# Nanobody replacements against a DUF6176 family protein

The target is a DUF6176 family protein from Lactobacillaceae.

Target sequence: MLELEGFPIFSNKIEKAKDWMAFLKTNQKAVNRTLINENMVSEQIFSLTINNTFYLCWYSQQTKPSQPVQQSTDPVDIKHVQFWNECVDNSKPTLKFKLENSFTPT

Starting nanobody, numbered sequentially along the chain: EVQLQASGGGLVQPGGSLRLSCAASGIDTDLFAMSWYRQAPGKQREVVATIIGRDLISYQDSVEGRFTISRDMAKNTVYLQMNSLKPEDTAVYFCNALDLSRYREQYWGQGTQVTVSS

In silico complex, binder last:
Amino acid sequence: MLELEGFPIFSNKIEKAKDWMAFLKTNQKAVNRTLINENMVSEQIFSLTINNTFYLCWYSQQTKPSQPVQQSTDPVDIKHVQFWNECVDNSKPTLKFKLENSFTPT
Amino acid sequence: EVQLQASGGGLVQPGGSLRLSCAASGIDTDLFAMSWYRQAPGKQREVVATIIGRDLISYQDSVEGRFTISRDMAKNTVYLQMNSLKPEDTAVYFCNALDLSRYREQYWGQGTQVTVSS
Repeated sequence: MLELEGFPIFSNKIEKAKDWMAFLKTNQKAVNRTLINENMVSEQIFSLTINNTFYLCWYSQQTKPSQPVQQSTDPVDIKHVQFWNECVDNSKPTLKFKLENSFTPT
Repeated sequence: EVQLQASGGGLVQPGGSLRLSCAASGIDTDLFAMSWYRQAPGKQREVVATIIGRDLISYQDSVEGRFTISRDMAKNTVYLQMNSLKPEDTAVYFCNALDLSRYREQYWGQGTQVTVSS
């Protein structure tokens, strides 16, 4: 299953959002473990600005439908959630995408 | 349908205590990052405390040492114990659930008013 959604960032938190992306990159091994535990094949994060709103967009692929995951014990998850809670502007609509086609040559 | 029911707000004098409760239905809170947010008049909503699982806890600097987040998994309920309350803590408090498996899905409770005044 492929999913794409864009989340608006507070205008005064754009630098914090860049720190967030650097944190994830520095902690790639721990992030990858979390994705495996959640049945994720891959996750990519993109950014763009539309009408002066900065977005972070998650593009992800799952091998199976979401299942209850074990309770997280990884400290990377608390920091990731802290960044999310601080940066994401929940007062604005997200960018929602409908998957129209998916092609895989193999 | 997911519902988060926040309660326990009220009027209290400076230095007083309150305990907020967030009772959840339609989700299992141990599969979510559970947070308390607050919003004072004219301010952006801000995170106050977060709990993931049993032991992964974070606090906003201004409340650390005074507030304690906890959960009762049998009651599917998250608490915020607020001690040594200050006028600056006056706000509407909201509980929030963020899906750990896909950090993109969120649920919000209705707010509960906390007022700290002499």

All structures and effects described here are computed rather than measured, and rest on a model's assessment of the predicted interface.

## Ser35Gln, Leu56Tyr, Arg104Ile

With glutamine in place of Ser35, tyrosine in place of Leu56 and isoleucine in place of Arg104, the nanobody is predicted to bind about as well as before. The pose shifts. In CDR1, Gln35 keeps a hydrogen bond to target Asn85, while in CDR2, Tyr56 trades contact with target Thr73 for a hydrogen bond to target Gln82. In CDR3, Ile104 gives up a salt bridge to target Glu3 and packing against target Phe7 and Trp84. Gains and losses may cancel, and the starting design remains the current lead.

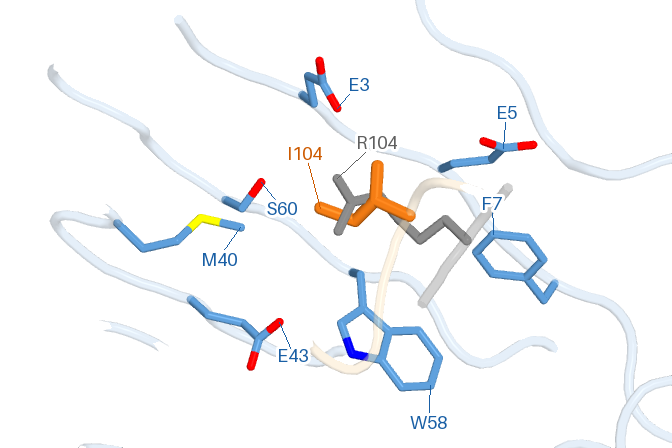
Arg104Ile is shown with the old side chain gray, the new one orange, and target residues including Glu3, Phe7 and Trp58 blue. Only one of the repeated predictions is pictured each time, with dashes for its possible hydrogen bonds; the text counts only contacts that most of the models share.

## Leu31Ile, Ser58Arg, Leu98Pro, Ser101Thr

If isoleucine goes in place of Leu31, arginine in place of Ser58, proline in place of Leu98 and threonine in place of Ser101, the current lead is expected to remain by far the better binder. The original residues touch target Pro68, Ile78, Gln82, Trp84 and Glu38, but the variant cannot be placed reliably. Proline may distort CDR3, although no replacement can be singled out.

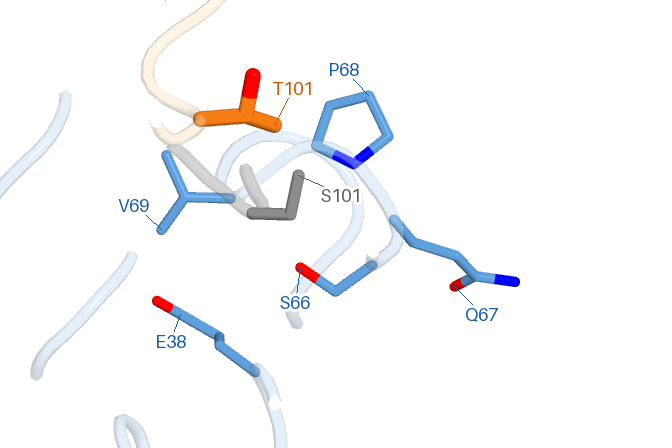
Ser101Thr is shown with target Glu38, Pro68 and Val69.

## Phe32Tyr, Asp99Arg, Arg104Ile

Introducing tyrosine in place of Phe32, arginine in place of Asp99 and isoleucine in place of Arg104 increases predicted affinity. Asp99 has no stable partner, whereas Arg99 hydrogen-bonds to the backbone of target Val69. Ile104 loses the salt bridge but keeps target Phe7, Trp58 and Trp84, an aromatic patch suited to a nonpolar side chain. Tyr32 only grazes target Gln71, yet in the shifted pose the neighboring CDR1 backbone gains hydrogen bonds to target Gln70 and Gln71. The credit cannot be divided, and all three replacements carry forward.

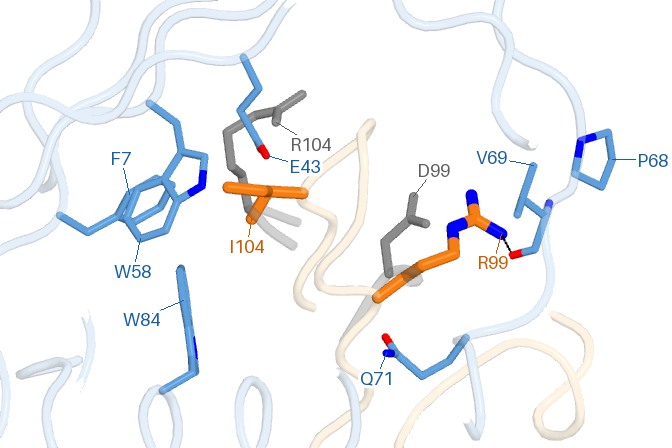
Arg104Ile and Asp99Arg are shown with target Phe7, Trp58, Val69 and Trp84.

## Tyr32Thr, Ser35Asn, Ile52Trp, Leu56Phe

With threonine in place of Tyr32, asparagine in place of Ser35, tryptophan in place of Ile52 and phenylalanine in place of Leu56, modelled binding is greatly reduced. No dependable complex emerges. In the current lead, Ile52 and Leu56 together cover target Thr73, Ile78 and Val81, where two aromatic rings may be too bulky.

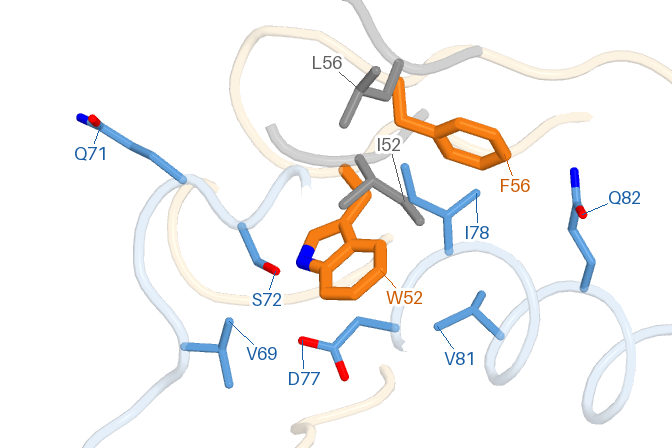
Ile52Trp and Leu56Phe are shown with target Asp77, Ile78 and Val81.

## Ala33Asn

Against the current lead, the variant with asparagine in place of Ala33 loses on predicted affinity. This CDR1 position still touches target Val81 and now reaches target Gln71. However, binder Ile52 loses its contact with the former, and binder Leu31 its backbone hydrogen bond to the latter. The larger, polar side chain probably displaces its neighbors.

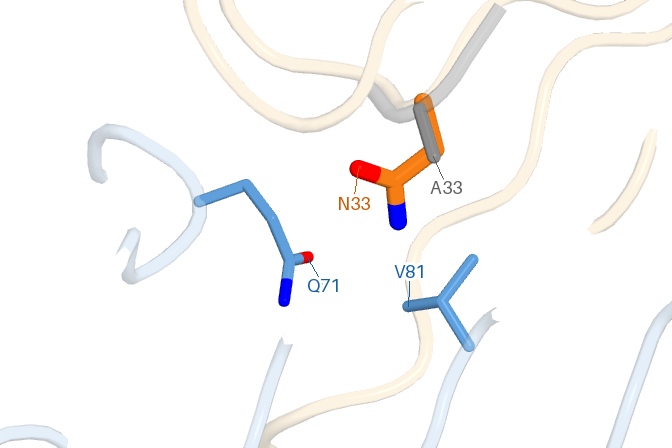
Ala33Asn is shown with target Gln71 and Val81.

## Gln106Asn

Against the target, the variant with asparagine in place of Gln106 is predicted to perform better than the current lead. Glutamine at this CDR3 position hydrogen-bonds to target Trp84 and Asn90, and asparagine keeps only the second bond. The contacts do not explain the gain, though a shorter amide may cost less to hold still. Asn106 carries forward.

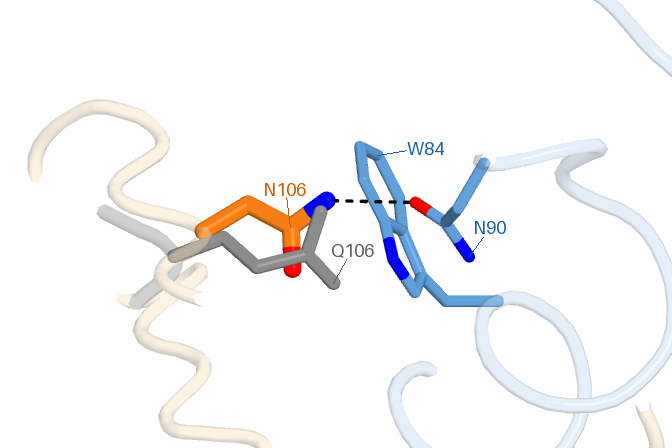
Gln106Asn is shown with target Trp84 and Asn90.

## Leu31Gln, Ser35Asn, Leu98Ile

Given glutamine in place of Leu31, asparagine in place of Ser35 and isoleucine in place of Leu98, the nanobody ends up with weaker predicted binding. Asn35 gains a hydrogen bond to target Asn85, and Ile98 still meets target Trp84. CDR1, however, loses its backbone bonds to target Gln70 and Gln71, which may outweigh the new bond.

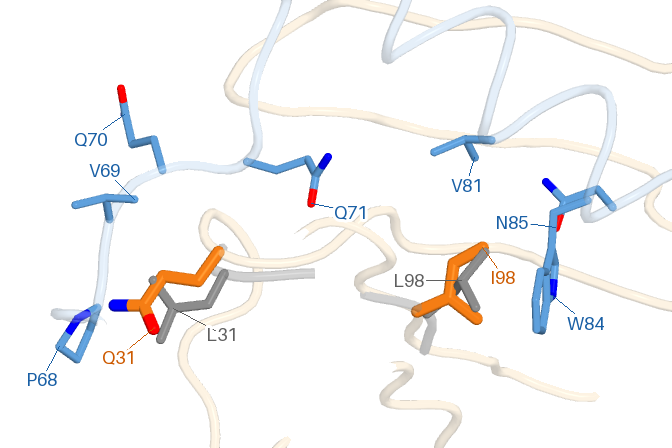
Leu31Gln and Leu98Ile are shown with target Pro68, Gln71 and Trp84.

## Tyr32Trp, Ser35Ile, Ser58Met, Arg99Leu

If tryptophan goes in place of Tyr32, isoleucine in place of Ser35, methionine in place of Ser58 and leucine in place of Arg99, the current lead is predicted to stay far ahead. The variant's placement is uncertain. Leucine cannot reproduce the arginine's hydrogen bond to target Val69, and the other replacements add bulk at lightly touching positions that may lack room.

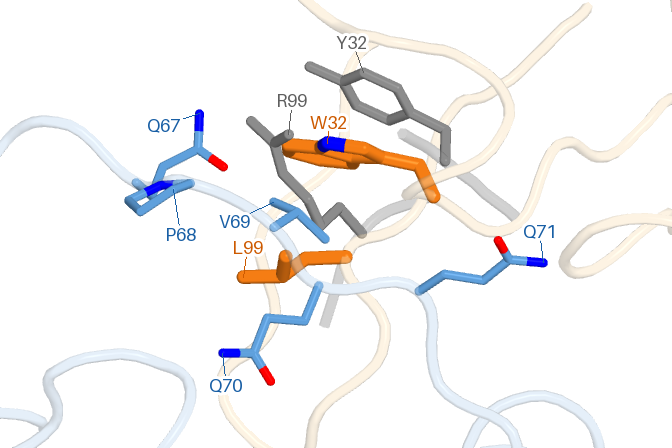
Arg99Leu and Tyr32Trp are shown with target Val69, Gln70 and Gln71.

## Leu98Met

Introducing methionine in place of Leu98 sharply decreases computed affinity. Methionine retains target Trp84 and adds target Val81, but the pose shifts and CDR1 loses its backbone bonds to target Gln70 and Gln71. The longer chain seems to gain local packing at the expense of the overall fit.

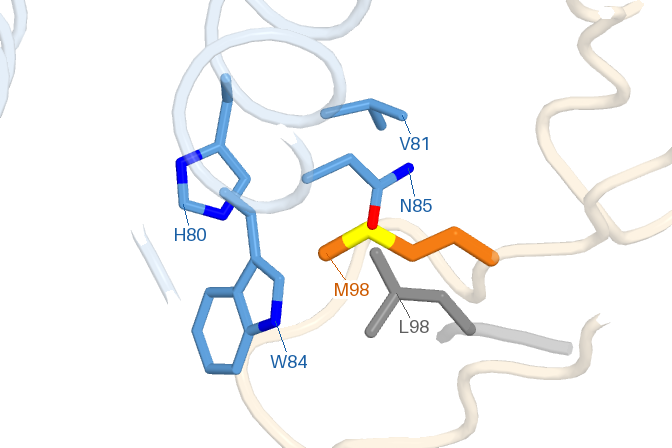
Leu98Met is shown with target Val81 and Trp84.

## Tyr32Phe, Thr50Asp, Arg99Lys, Ser101Glu

With phenylalanine in place of Tyr32, aspartate in place of Thr50, lysine in place of Arg99 and glutamate in place of Ser101, predicted binding is reduced. The nanobody shifts, and position 50 in CDR2 switches its hydrogen bond from target Asn85 to target Gln82. The other three new residues find no lasting partner, so the bond to target Val69 disappears. Added negative charge may also be unwelcome near target Glu38 and Asp77.

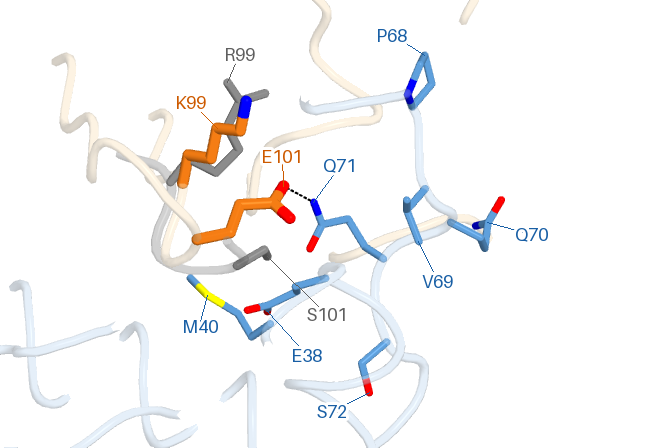
Ser101Glu and Arg99Lys are shown with target Glu38, Val69 and Gln71.

## Ile52Ala, Leu98Gly, Leu100Val, Asn106Asp

Against the current lead, the variant with alanine in place of Ile52, glycine in place of Leu98, valine in place of Leu100 and aspartate in place of Asn106 loses heavily on predicted affinity. It has no trustworthy pose. Three replacements shorten side chains that cover target Ile78, His80, Val81 and Trp84, plausibly hollowing out the nonpolar center of the interface.

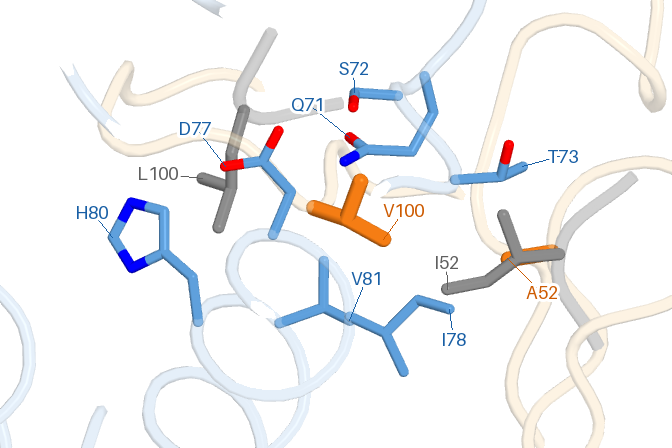
Leu100Val and Ile52Ala are overlaid on the earlier pose with target Ile78, His80 and Val81.

## Tyr32Met, Ser35Gly, Leu56Arg

Against the target, the variant with methionine in place of Tyr32, glycine in place of Ser35 and arginine in place of Leu56 is predicted to perform far worse than the current lead. Arg56 hydrogen-bonds to the backbone of target Thr73 but leaves target Ile78. Met32 and Gly35 make no stable contact, and CDR1 loses its bonds to target Gln70 and Gln71. Either the lost leucine packing or a loosened CDR1 could contribute.

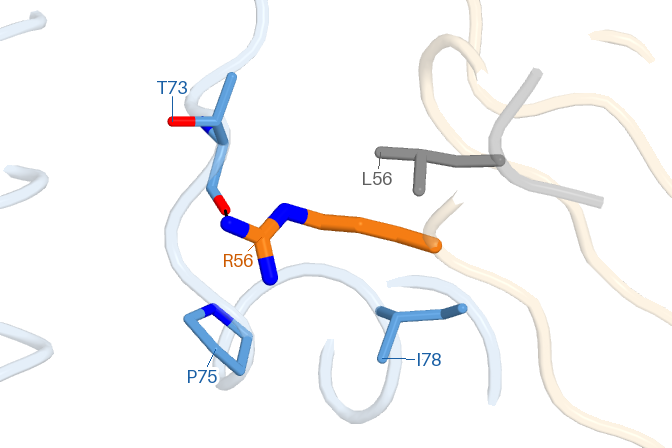
Leu56Arg is shown with target Thr73, Pro75 and Ile78.

## Leu31Arg, Ser101Lys, Arg102Gly, Tyr103Lys

Given arginine in place of Leu31, lysine in place of Ser101, glycine in place of Arg102 and lysine in place of Tyr103, the nanobody ends up with stronger predicted binding. Where serine only brushes the surface, Lys101 lies against target Glu38 and forms a salt bridge with target Asp77. Binder Arg99 now pairs with target Glu38, and Lys103 rests against target Glu3. Gly102 exchanges the arginine's packing on target Gln62 and Val69 for a backbone hydrogen bond to target Ser60.

Arg31 keeps target Pro68, but the CDR1 backbone bonds are lost, so they appear dispensable here. Better placement of positive charge on an acidic surface is a likely explanation, though no replacement is isolated. All four carry forward.

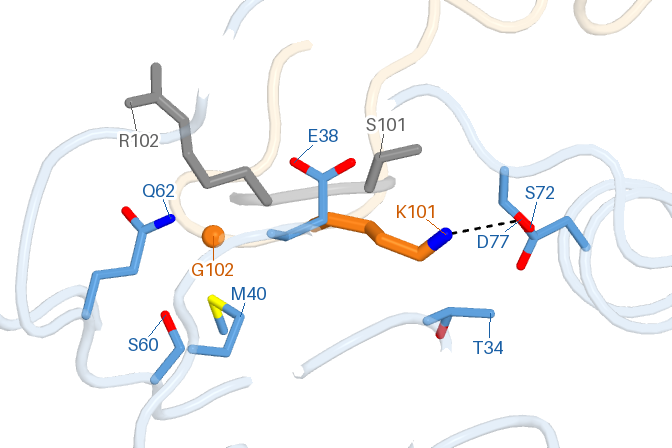
Arg102Gly and Ser101Lys are shown with target Glu38, Ser60 and Asp77.

## Asp30Glu, Thr50Ile, Ile52Asn, Asn106Gln

If glutamate goes in place of Asp30, isoleucine in place of Thr50, asparagine in place of Ile52 and glutamine in place of Asn106, the current lead is expected to remain much the stronger binder. Position 30 stays peripheral. Ile50 adds packing but cannot hydrogen-bond to target Asn85, and polar Asn52 gives up close contact with target Asp77, Ile78 and Val81. Gln106 also undoes an earlier gain, so several costs probably accumulate.

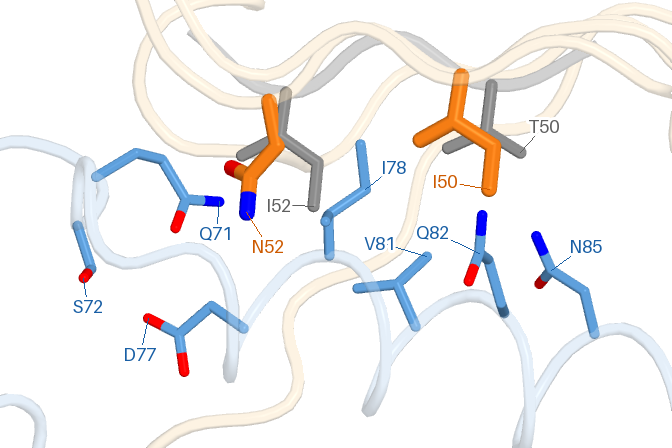
Ile52Asn and Thr50Ile are shown with target Ile78, Val81 and Asn85.

## Tyr32Met

Introducing methionine in place of Tyr32 leaves predicted affinity essentially unchanged. Tyrosine merely skims target Gln71, and methionine has no steady partner, so little seems at stake. This suggests that the earlier loss involving Met32 owes more to Gly35 or Arg56, although the background differs. The current lead keeps Tyr32.

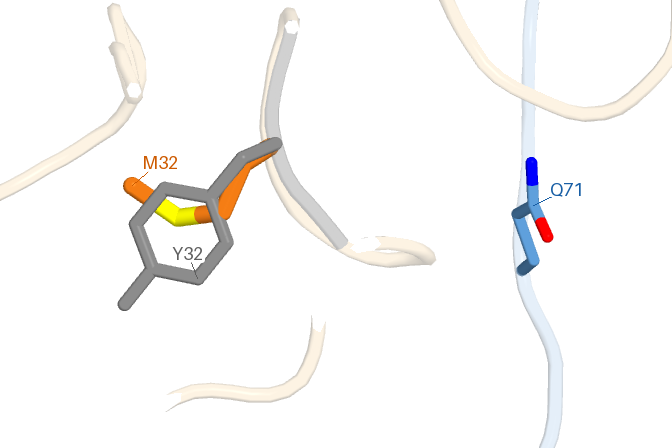
Tyr32Met is shown with target Gln71.

## Ala33Asn, Gly53Asn, Lys103Asn

With asparagine in place of each of Ala33, Gly53 and Lys103, computed binding is strongly reduced. Asn33 still touches target Val81, Asn53 gains a hydrogen bond to the backbone of target Ser72, and Asn103 gains one to target Ser60. These contacts do not account for the loss. Asn33 is unfavorable alone in an earlier variant, and removing the charge beside target Glu3 may add to the cost.

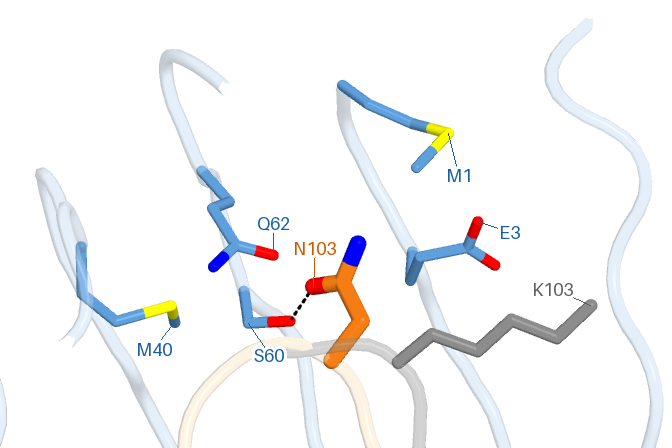
Lys103Asn is shown with target Glu3 and Ser60.

## Leu98Tyr

Against the current lead, the variant with tyrosine in place of Leu98 loses by a wide margin on predicted affinity. Tyrosine keeps target Trp84, reaches target Val81 and hydrogen-bonds to target His80. Meanwhile, binder Leu100 loses target Trp84, and binder Arg99 loses its salt bridge. As with methionine, extra reach appears to disturb the surrounding fit.

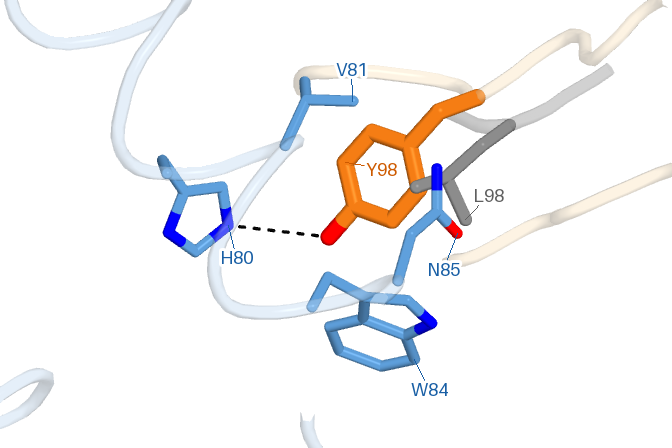
Leu98Tyr is shown with target His80, Val81 and Trp84.

## Arg31Leu, Gly102Asn, Ile104Met

Against the target, the variant with leucine in place of Arg31, asparagine in place of Gly102 and methionine in place of Ile104 is predicted to perform far worse than the current lead. Leu31 restores the backbone bond to target Gln71, and Met104 retains the aromatic patch. Asn102 leaves target Ser60 for target Gln62, Gln67 and Val69, while binder Arg99 and Lys103 lose their acidic partners. Glycine may permit a CDR3 shape that positions those charges.

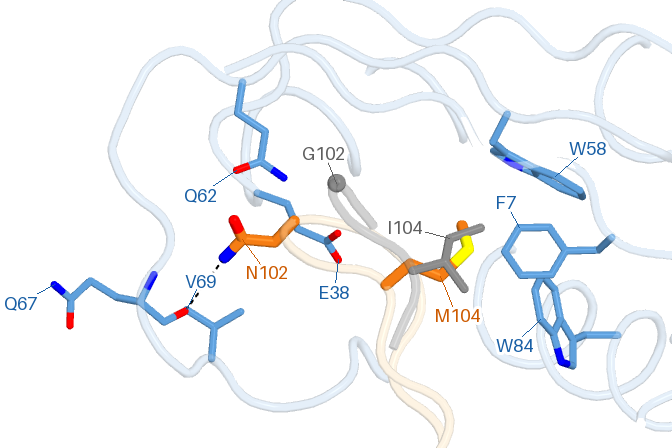
Gly102Asn and Ile104Met are shown with target Phe7, Trp58, Gln62 and Gln67.

## Ser58Tyr, Leu98Phe, Gly102Tyr, Asn106Leu

Given tyrosine in place of both Ser58 and Gly102, phenylalanine in place of Leu98 and leucine in place of Asn106, the nanobody ends up with weaker predicted binding. Tyr58 keeps the serine's partners, Phe98 adds target Val81, and Tyr102 spreads over the target's N-terminus. Leu106 forfeits the hydrogen bond to target Asn90, and the shifted pose loses framework contacts with target Phe10 and Asn85. The added rings apparently fail to compensate.

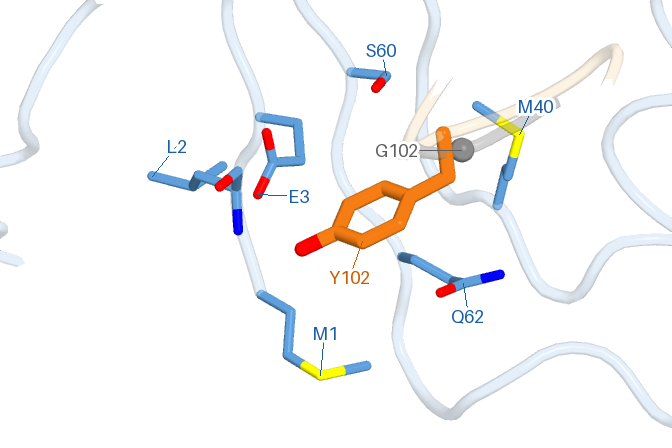
Gly102Tyr is shown with target Met1, Leu2, Glu3 and Ser60.

## What the target wants from a binder

The best design carries Arg31, Tyr32, Arg99, Lys101, Gly102, Lys103, Ile104 and Asn106, and is predicted to bind far better than the starting nanobody.

Final sequence: EVQLQASGGGLVQPGGSLRLSCAASGIDTDRYAMSWYRQAPGKQREVVATIIGRDLISYQDSVEGRFTISRDMAKNTVYLQMNSLKPEDTAVYFCNALRLKGKIENYWGQGTQVTVSS

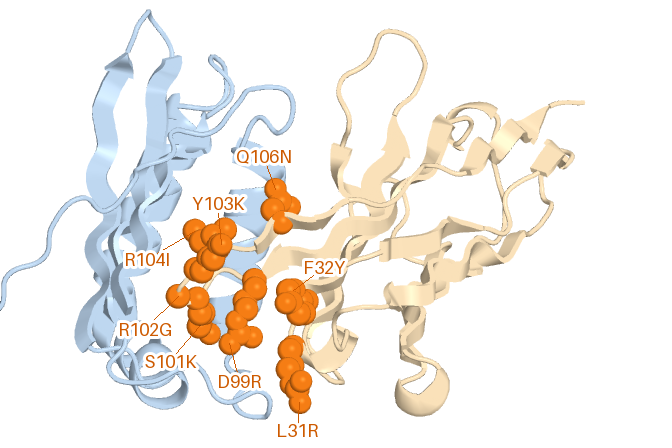
The final complex is shown with the target pale blue, the binder pale orange, and side chains that differ from the start as orange spheres.

The predictions favor an aliphatic core of closely matched size. Binder Ala33, Ile52, Leu98 and Leu100 cover the target helix bearing Ile78, Val81 and Trp84, while binder Ile104 meets the aromatic patch. Around this core, binder Tyr37 and Thr50 hydrogen-bond to target Asn85, and the short amide of binder Asn106 suits target Asn90.

They also favor positive side chains at binder positions 99, 101 and 103, facing target Glu38, Asp77 and Glu3, with glycine at 102, although this evidence comes from combined replacements. The clearest things to avoid are methionine or tyrosine at binder position 98 and asparagine at 33. Variants that shrink the core, make it polar or add acidic residues also fare poorly. An extra contact is no assurance of better predicted binding, especially when it displaces the contacts around it.